Nanobody variants against ribonuclease P protein component

The target is ribonuclease P protein component: MSTQKQQNTPNFKFPTKEKLKSRKLIGELFADGKSVSSYPVKLIYLPCSLQNTPLKVGVSVPKRNFKSAVDRNRIKRLLREGYRLNKHVIFNNIDKDFALLFLYLGKKMPDYAEIEKSVAEVLAKFYKKVNNEERI

The starting binder is a 116-residue nanobody: QLQLVESGGGLVQAGGSMRLSCAASGTFSILAMGWHRQAPGKQRELVAKILMVLTDYDDSVKGRFTISRDNTKNTVYLQMNSLKVEDTAVYYCAALPNSPSRIIYWGQGTQVTVSS

Predicted structure:
């Protein structure tokens, strides 16, 4: 087993403390949140006070577009995987805590490549919006 | 420490093309990369930058310059087409590591000279 060299390793974990499950907070996101989009994905965000994490993240797939719970759950897993693999860009680089909700707006089953691209795009747009000024 | 190595500058005729490269050495996760330029007697100005997959360009280069990034090599490129004499400047690579320190690292600069 090789010794890990000193380097800044991206955080790819999505632990339970970072998962948005509160119906009240989800309702507040839909009522008062701001959004950014990269079709077929929309990201709704709301600043809030969190205790143990800078982000709580949820996913949603509207029943009107996908009647099968199995299909909705598959899309939700793709959204979570896209977030998990791209969260490192923003997780330690935002000044406030946020509730985030990824919403799938598409009407067809996506593949992972499409989802990951859209998730990366909305995360970058979110980062630009909430950090008033880019440093570079 | 993060070190940036630019390459690809030189002399080119107006209307010509040139590609700049900048490789980041080190074991860093890099949040953003970009190119700035400084013409004689002027302040350094942003040319193009890339944050993840999002690109942004100064108005003076839109449609002529293209920034791209190879994350597997931590390398950023600037493809410069339809070059004009006013594009003459020293071009600097910049990188922002994914770090709370938020320090911007700069390359040494590479001269681009566009002759008429």
């Amino acid at each position: 087993m090789s010794t890990q060299k000193q380097q800044n390793t991206p955080n790819f974990k999505f632990p339970t403390k970072e998962k948005l499950k509160s119906r009240k907070l989800i309702g507040e996101l839909f009522a008062d949140g701001k959004s950014v989009s990269s079709y077929p994905v929309k990201l709704i965000y709301l600043p809030c006070s969190l205790q143990n994490t800078p982000l709580k993240v949820g996913v949603s797939v509207p029943k009107r577009n996908f009647k099968s719970a199995v299909d909705r759950n598959r899309i939700k897993r793709l959204l979570r995987e896209g977030y998990r693999l791209n969260k490192h860009v923003i997780f330690n680089n935002i000044d406030k805590d946020f509730a985030l909700l990824f919403l799938y707006l598409g009407k067809k089953m996506p593949d992972y490549a499409e989802i990951e691209k859209s998730v990366a795009e909305v995360l970058a747009k979110f980062y630009k919006k909430v950090n008033n000024e880019e440093r570079i | 420490q993060l070190q940036l190595v630019e390459s690809g500058g030189g002399l080119v005729q107006a209307g010509g093309s040139m590609r700049l490269s900048c490789a980041a050495s080190g074991t860093f996760s890099i949040l953003a990369m970009g190119w700035h330029r400084q013409a004689p007697g002027k302040q350094r100005e942003l040319v193009a930058k890339i944050l993840m997959v999002l690109t942004d360009y100064d108005d003076s280069v839109k449609g002529r310059f293209t920034i791209s990034r190879d994350n597997t090599k931590n390398t950023v490129y600037l493809q410069m087409n339809s070059l004009k004499v006013e594009d003459t400047a020293v071009y600097y690579c910049a990188a922002l590591p994914n770090s709370p320190s938020r320090i911007i690292y700069w390359g040494q600069g590479t001269q681009v000279t566009v002759s008429s």

The site on the target combines two helical stretches, N86 to I90 and A120 to K128, with loop residues N8, N93, E133, R135 and I136. Numbering runs sequentially along each chain rather than by an antibody scheme. All structures and binding outcomes here are computed, and none has been measured. Each mutant is made from the best design so far, called the parent, and every edit lies in the nanobody's binding loops, or CDRs.

1. M52N in CDR2 and N98T in CDR3 edit a starting design that has no reliable placement on the target. Predicted affinity decreases relative to the parent. The mutant cannot be placed reliably either, so contacts offer no explanation.

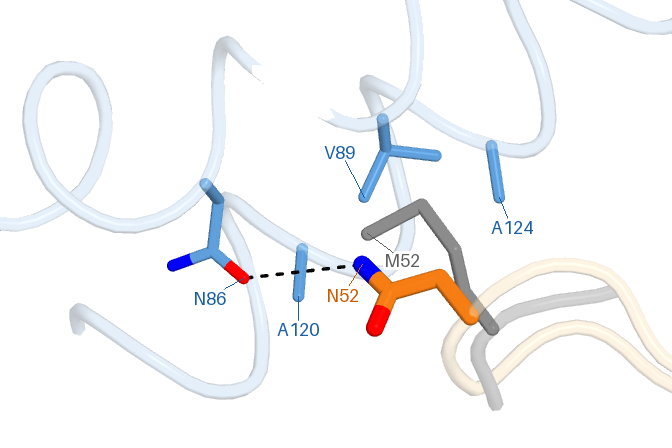
M52N near target N86, V89, A120 and A124, with the old side chain gray, the new one orange and target residues blue. Throughout, dashed lines are the polar contacts of just the one model drawn; only those that persist from model to model count as bonds in the text.

2. S29T adds a methyl group in CDR1 and D56E lengthens an acid in CDR2, both at positions whose earlier contacts are unknown. The pair is predicted to favor binding and is carried forward. A pose emerges in which T29 grazes target P10 and H88, and E56 forms a salt bridge with target K128. The longer acid may reach the lysine more easily, though either edit could contribute.

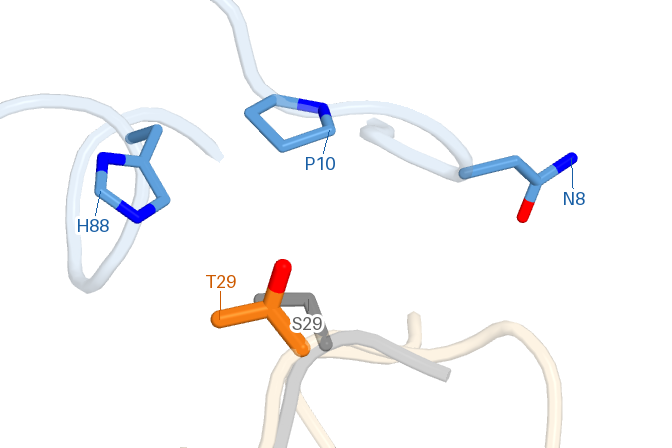
S29T beside target N8, P10 and H88.

3. L31R replaces a CDR1 leucine resting on target V89 and Y127, while N98I removes an amide that hydrogen-bonds to target N93 and the H88 backbone. The mutant is expected to rank below the parent as a binder. Its pose is uncertain. Arginine may suit the nonpolar patch poorly, and an isoleucine side chain cannot form hydrogen bonds.

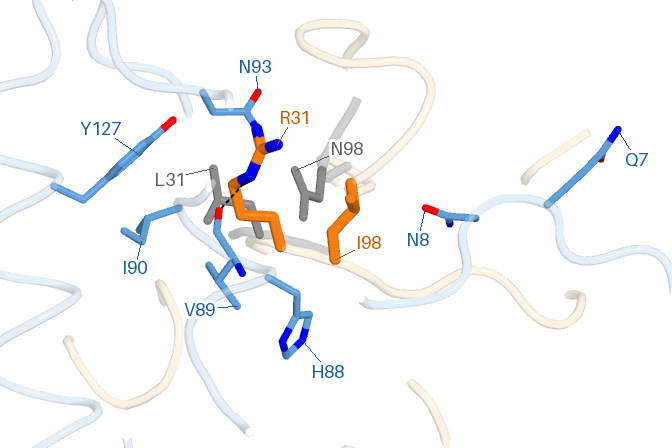
L31R and N98I with target H88, V89, N93 and Y127.

4. A32E, M52G and I104V span all three CDRs. In the parent, A32 brushes target I136, M52 lies against target V89, A120, L123 and A124, and I104 meets target R135. Computed affinity falls, and no dependable pose remains. Losing methionine's nonpolar surface is one plausible cause.

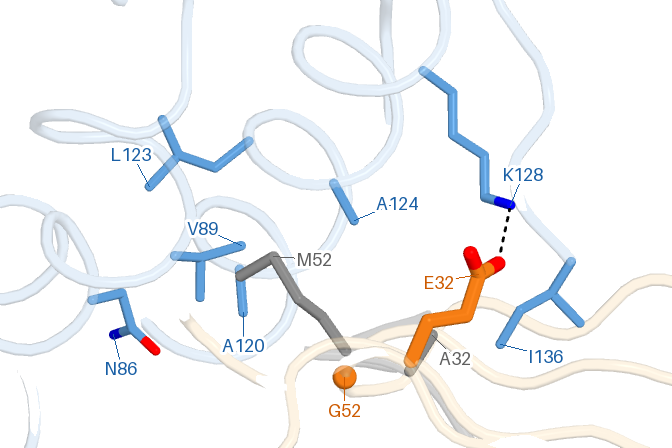
M52G and A32E with target V89, L123, A124 and I136.

5. A32L enlarges the alanine near target I136, and L54E puts an acid where a CDR2 leucine covers target A124 and K125. The pair is predicted to be strongly unfavorable for binding. With the placement unresolved, crowding at 32 and lost hydrophobic contact at 54 are only possibilities.

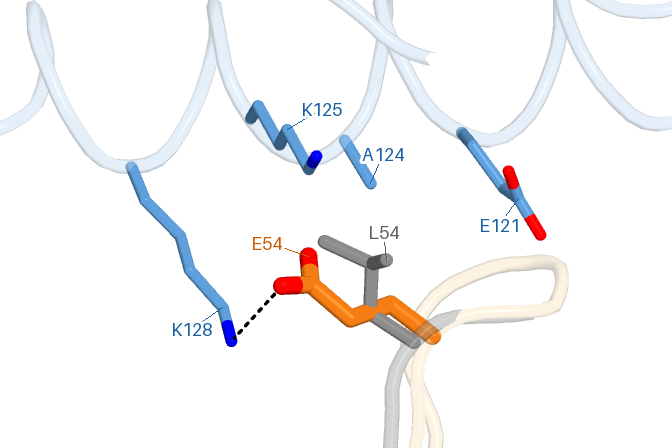
L54E beside target E121, A124, K125 and K128.

6. L51F and M52W bring aromatic rings into CDR2. L51 touches target A124, Y127 and K128, and M52 spans target V89, A120, L123 and A124. The mutant is predicted to rank far above the parent and replaces it. F51 meets target Y127, K128 and E133, while W52 covers target N86, V89, I90, L123 and A124. The larger side chains probably fit the two helical stretches more fully.

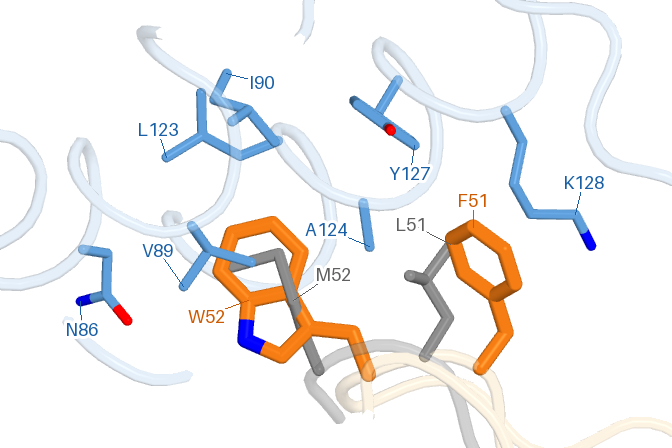
M52W and L51F with target N86, V89, I90, Y127 and K128.

7. L31W, K49H and I104V come together. L31 touches target Y127, and I104 touches target R135 and I136. K49, in CDR2, hydrogen-bonds to the target I136 backbone but sits near the like charge of target K128. Modelled affinity decreases. W31 adds contact with target N93, but H49 lacks the hydrogen bond and V104 scarcely reaches target I136, suggesting a looser hold on the target's C-terminus.

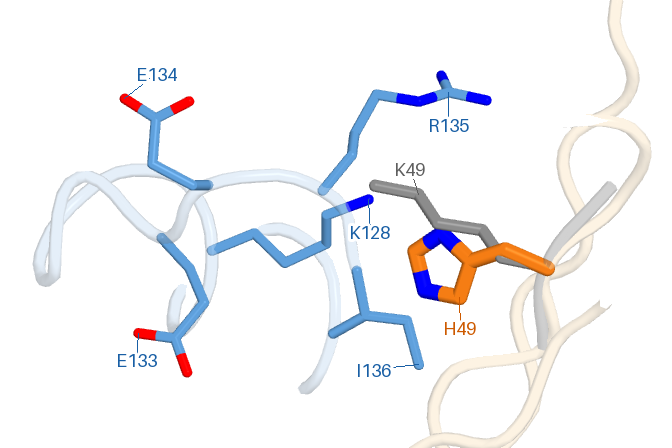
K49H near target K128, E133 and I136.

8. W52T shrinks the tryptophan bridging the target's helices, N98R replaces the amide bonded to target N93 and the V89 backbone, and P100S removes a CDR3 proline touching target N93. The combination is computed to be very unfavorable for binding. No clear pose results, perhaps because CDR2 packing and CDR3 hydrogen bonds are disturbed together.

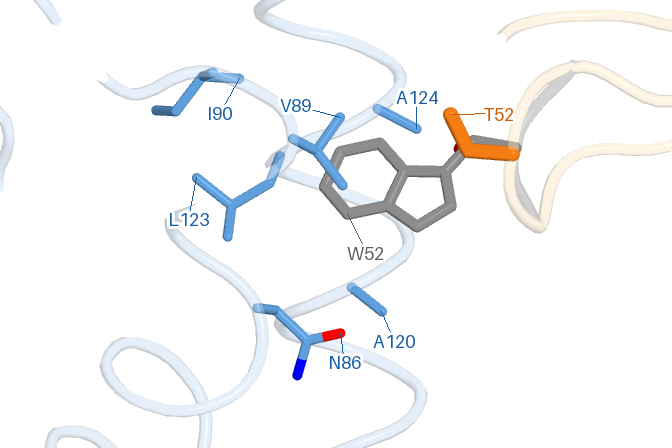
W52T among target N86, V89, I90, L123 and A124.

9. A32G, L54N and E56R alter residues that contact, respectively, target I136, the target E121, A124 and K125 patch, and target K128. The mutant is expected to bind far less well than the parent. Its position is unsettled, but turning a lysine's salt-bridge partner positive and giving up nonpolar surface could both hurt.

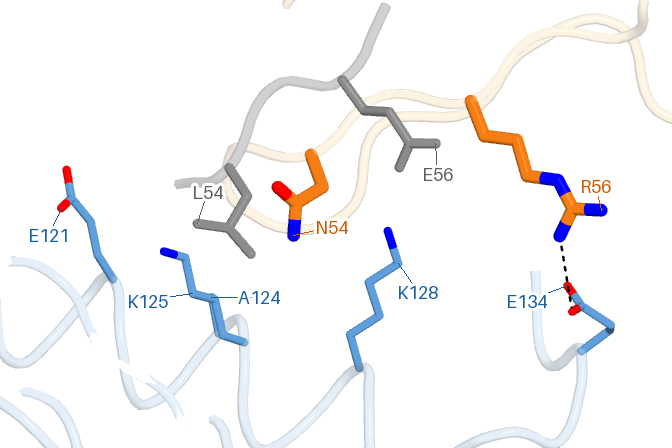
L54N and E56R with target E121, A124, K125 and K128.

10. W52M returns methionine to the patch around target V89 and A124, and T55P changes a CDR2 residue with no consistent target contact. Predicted affinity drops. M52 keeps target V89, I90 and A124 but misses N86 and L123, and binder K49 loses its hydrogen bond. The slimmer side chain probably fills the space less well.

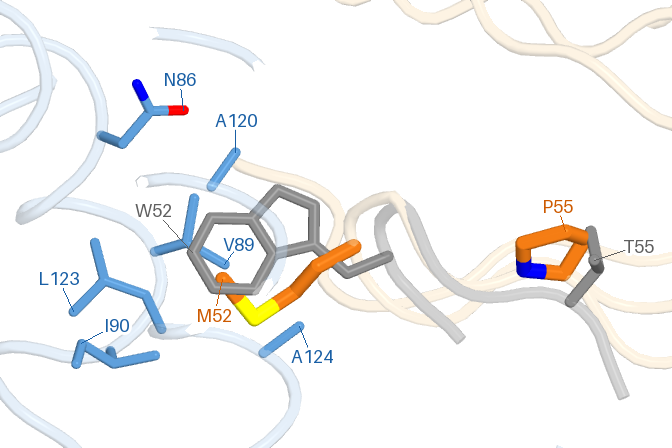
W52M and T55P with target N86, V89, I90 and L123.

11. T55P now accompanies F51L, which removes the ring touching target Y127, K128 and E133. The pair is predicted to be about neutral for binding, and the parent stays. L51 contacts target A124, Y127 and K128, so a ring seems dispensable here. This points to position 52 as the likelier driver in mutants 6 and 10.

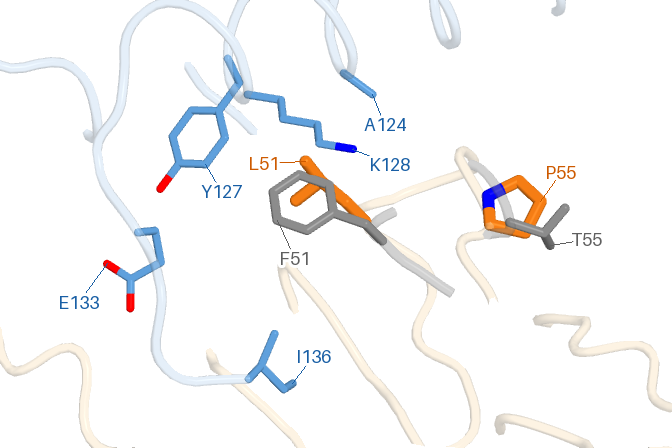
F51L and T55P with target A124, Y127, K128 and E133.

12. W52Y changes the ring against target N86, V89, I90, L123 and A124, and L96V shortens a CDR3 residue skimming target E133 and I136. The mutant's predicted binding ranks far below the parent's. Y52 hydrogen-bonds to target N86 but misses I90 and L123, and binder K49 and N98 lose their bonds to the target backbone. Tyrosine may be a poor substitute for tryptophan's shape, though L96V could contribute.

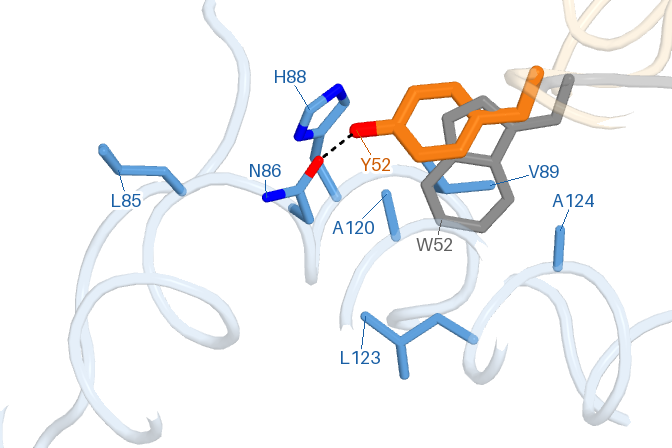
W52Y among target N86, V89, A120 and A124.

13. W52F puts a smaller ring in the same patch, and V53A trims the neighbor resting on target A120 and E121. Computed affinity decreases sharply. There is no trustworthy pose, but both edits remove bulk that probably seats CDR2 against the helices.

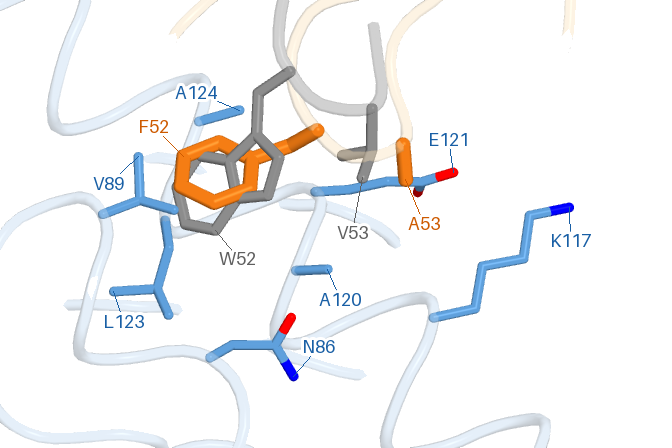
W52F and V53A with target V89, A120, E121 and L123.

14. L31W, F51E and R102N edit each CDR. L31 touches target Y127, and F51 touches target Y127, K128 and E133. R102 forms salt bridges with target D95 and E133 and hydrogen bonds with target N131 and the N93 backbone. The set is predicted to favor binding and becomes the parent. W31 spreads over target V89, A124, Y127 and K128, E51 forms a salt bridge with that lysine, and N102 hydrogen-bonds to target E133. The new packing and charge pairing may outweigh the lost arginine contacts.

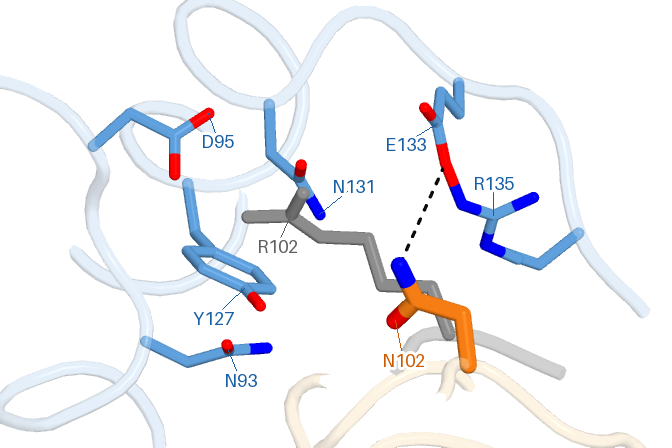
R102N near target N93, D95, N131 and E133.

15. A32E replaces the alanine against target I136, and N102R replaces the amide bonded to target E133. The mutant is expected to rank far below the parent as a binder. Yet E32 gains a hydrogen bond to the target I136 backbone and R102 a salt bridge with target E133, so contacts explain little. Burying the acid, or placing R102 near the positive target R135, may be costly.

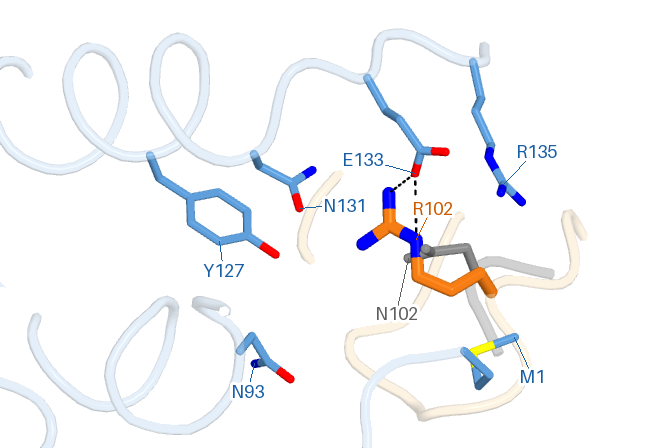
N102R near target N131, E133 and R135.

16. W31L and W52M remove both interface tryptophans. W31 lies across target V89, A124, Y127 and K128, while W52 now touches target H88 and V89 and hydrogen-bonds to N86. Modelled affinity falls steeply. The pose becomes indefinite, suggesting that the rings together anchor the binder.

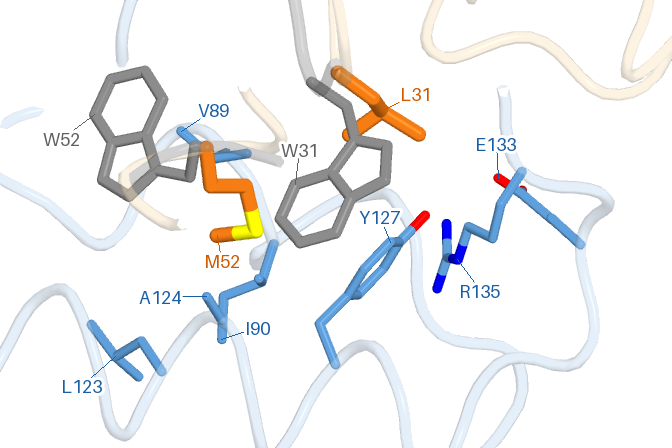
W52M and W31L with target V89, I90, A124 and Y127.

17. T29S takes a methyl from the residue against target H88 and V89, and V53T introduces a hydroxyl where valine meets target A120 and E121. The pair is predicted to be highly unfavorable for binding. No reliable pose shows why, but even small losses of nonpolar surface may matter here.

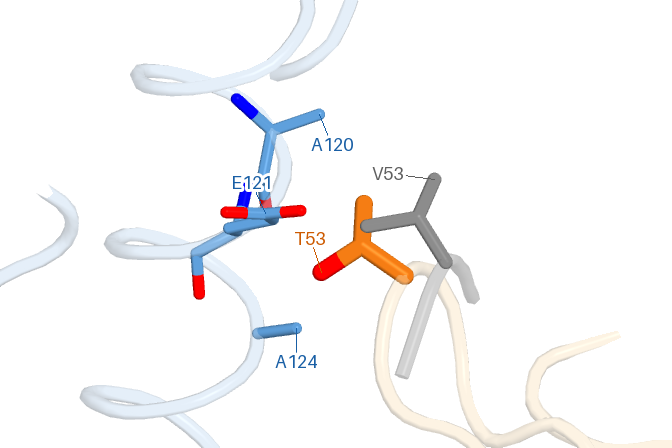
V53T, laid onto the parent's pose, beside target A120, E121 and A124.

18. W31L removes the ring spanning target V89 and Y127, and N102R changes the partner of target E133. The mutant is computed to rank far below the parent. L31 touches only target Y127, and binder T29 and E51 lose packing, although R102 hydrogen-bonds to target Y127, N131 and the N93 backbone. Only F51E remains from mutant 14, so that gain appears to require W31, N102 or both.

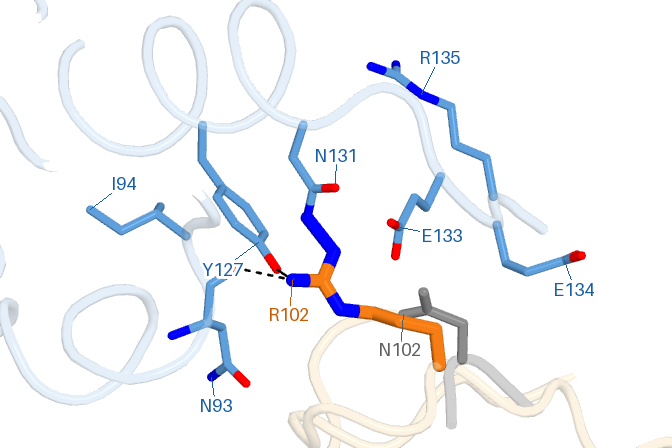
N102R with target N93, Y127, N131 and E134.

The best design is mutant 14, predicted to bind far better than the start through S29T, L31W, L51E, M52W, D56E and R102N: QLQLVESGGGLVQAGGSMRLSCAASGTFTIWAMGWHRQAPGKQRELVAKIEWVLTEYDDSVKGRFTISRDNTKNTVYLQMNSLKVEDTAVYYCAALPNSPSNIIYWGQGTQVTVSS

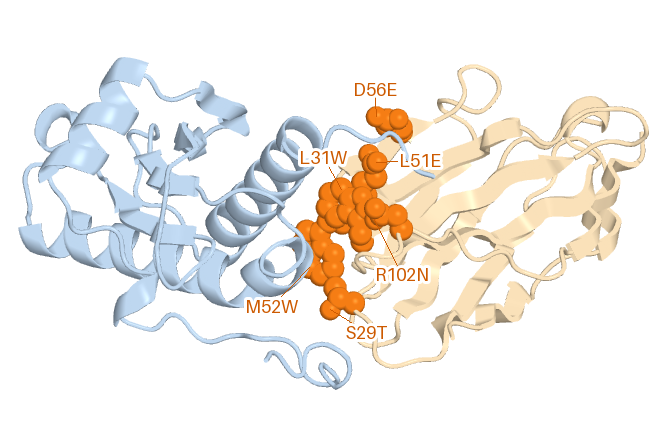
The final complex, with the target pale blue, the binder pale orange and side chains that differ from the start as orange spheres.

The predictions favor broad nonpolar coverage of the target's helices. Tryptophans at binder positions 31 and 52 share target V89, with W31 extending to Y127 and W52 bonding to N86. Binder T29, V53 and L54 pack around them. At the edges, the favored design offers acids at 51 and, judging by earlier poses, 56 for target K128. It also offers asparagine at 98 for target N93 and the H88 and V89 backbone, and at 102 for target E133. Binder A32, K49 and I104 surround target I136.

The predictions disfavor mutants with smaller side chains at 52, polar ones at 53 or 54, a positive charge at 56, or replacements for A32 or N98. Extra hydrogen bonds or salt bridges do not assure a gain. Because every mutant combines edits, these preferences at single positions remain inferences.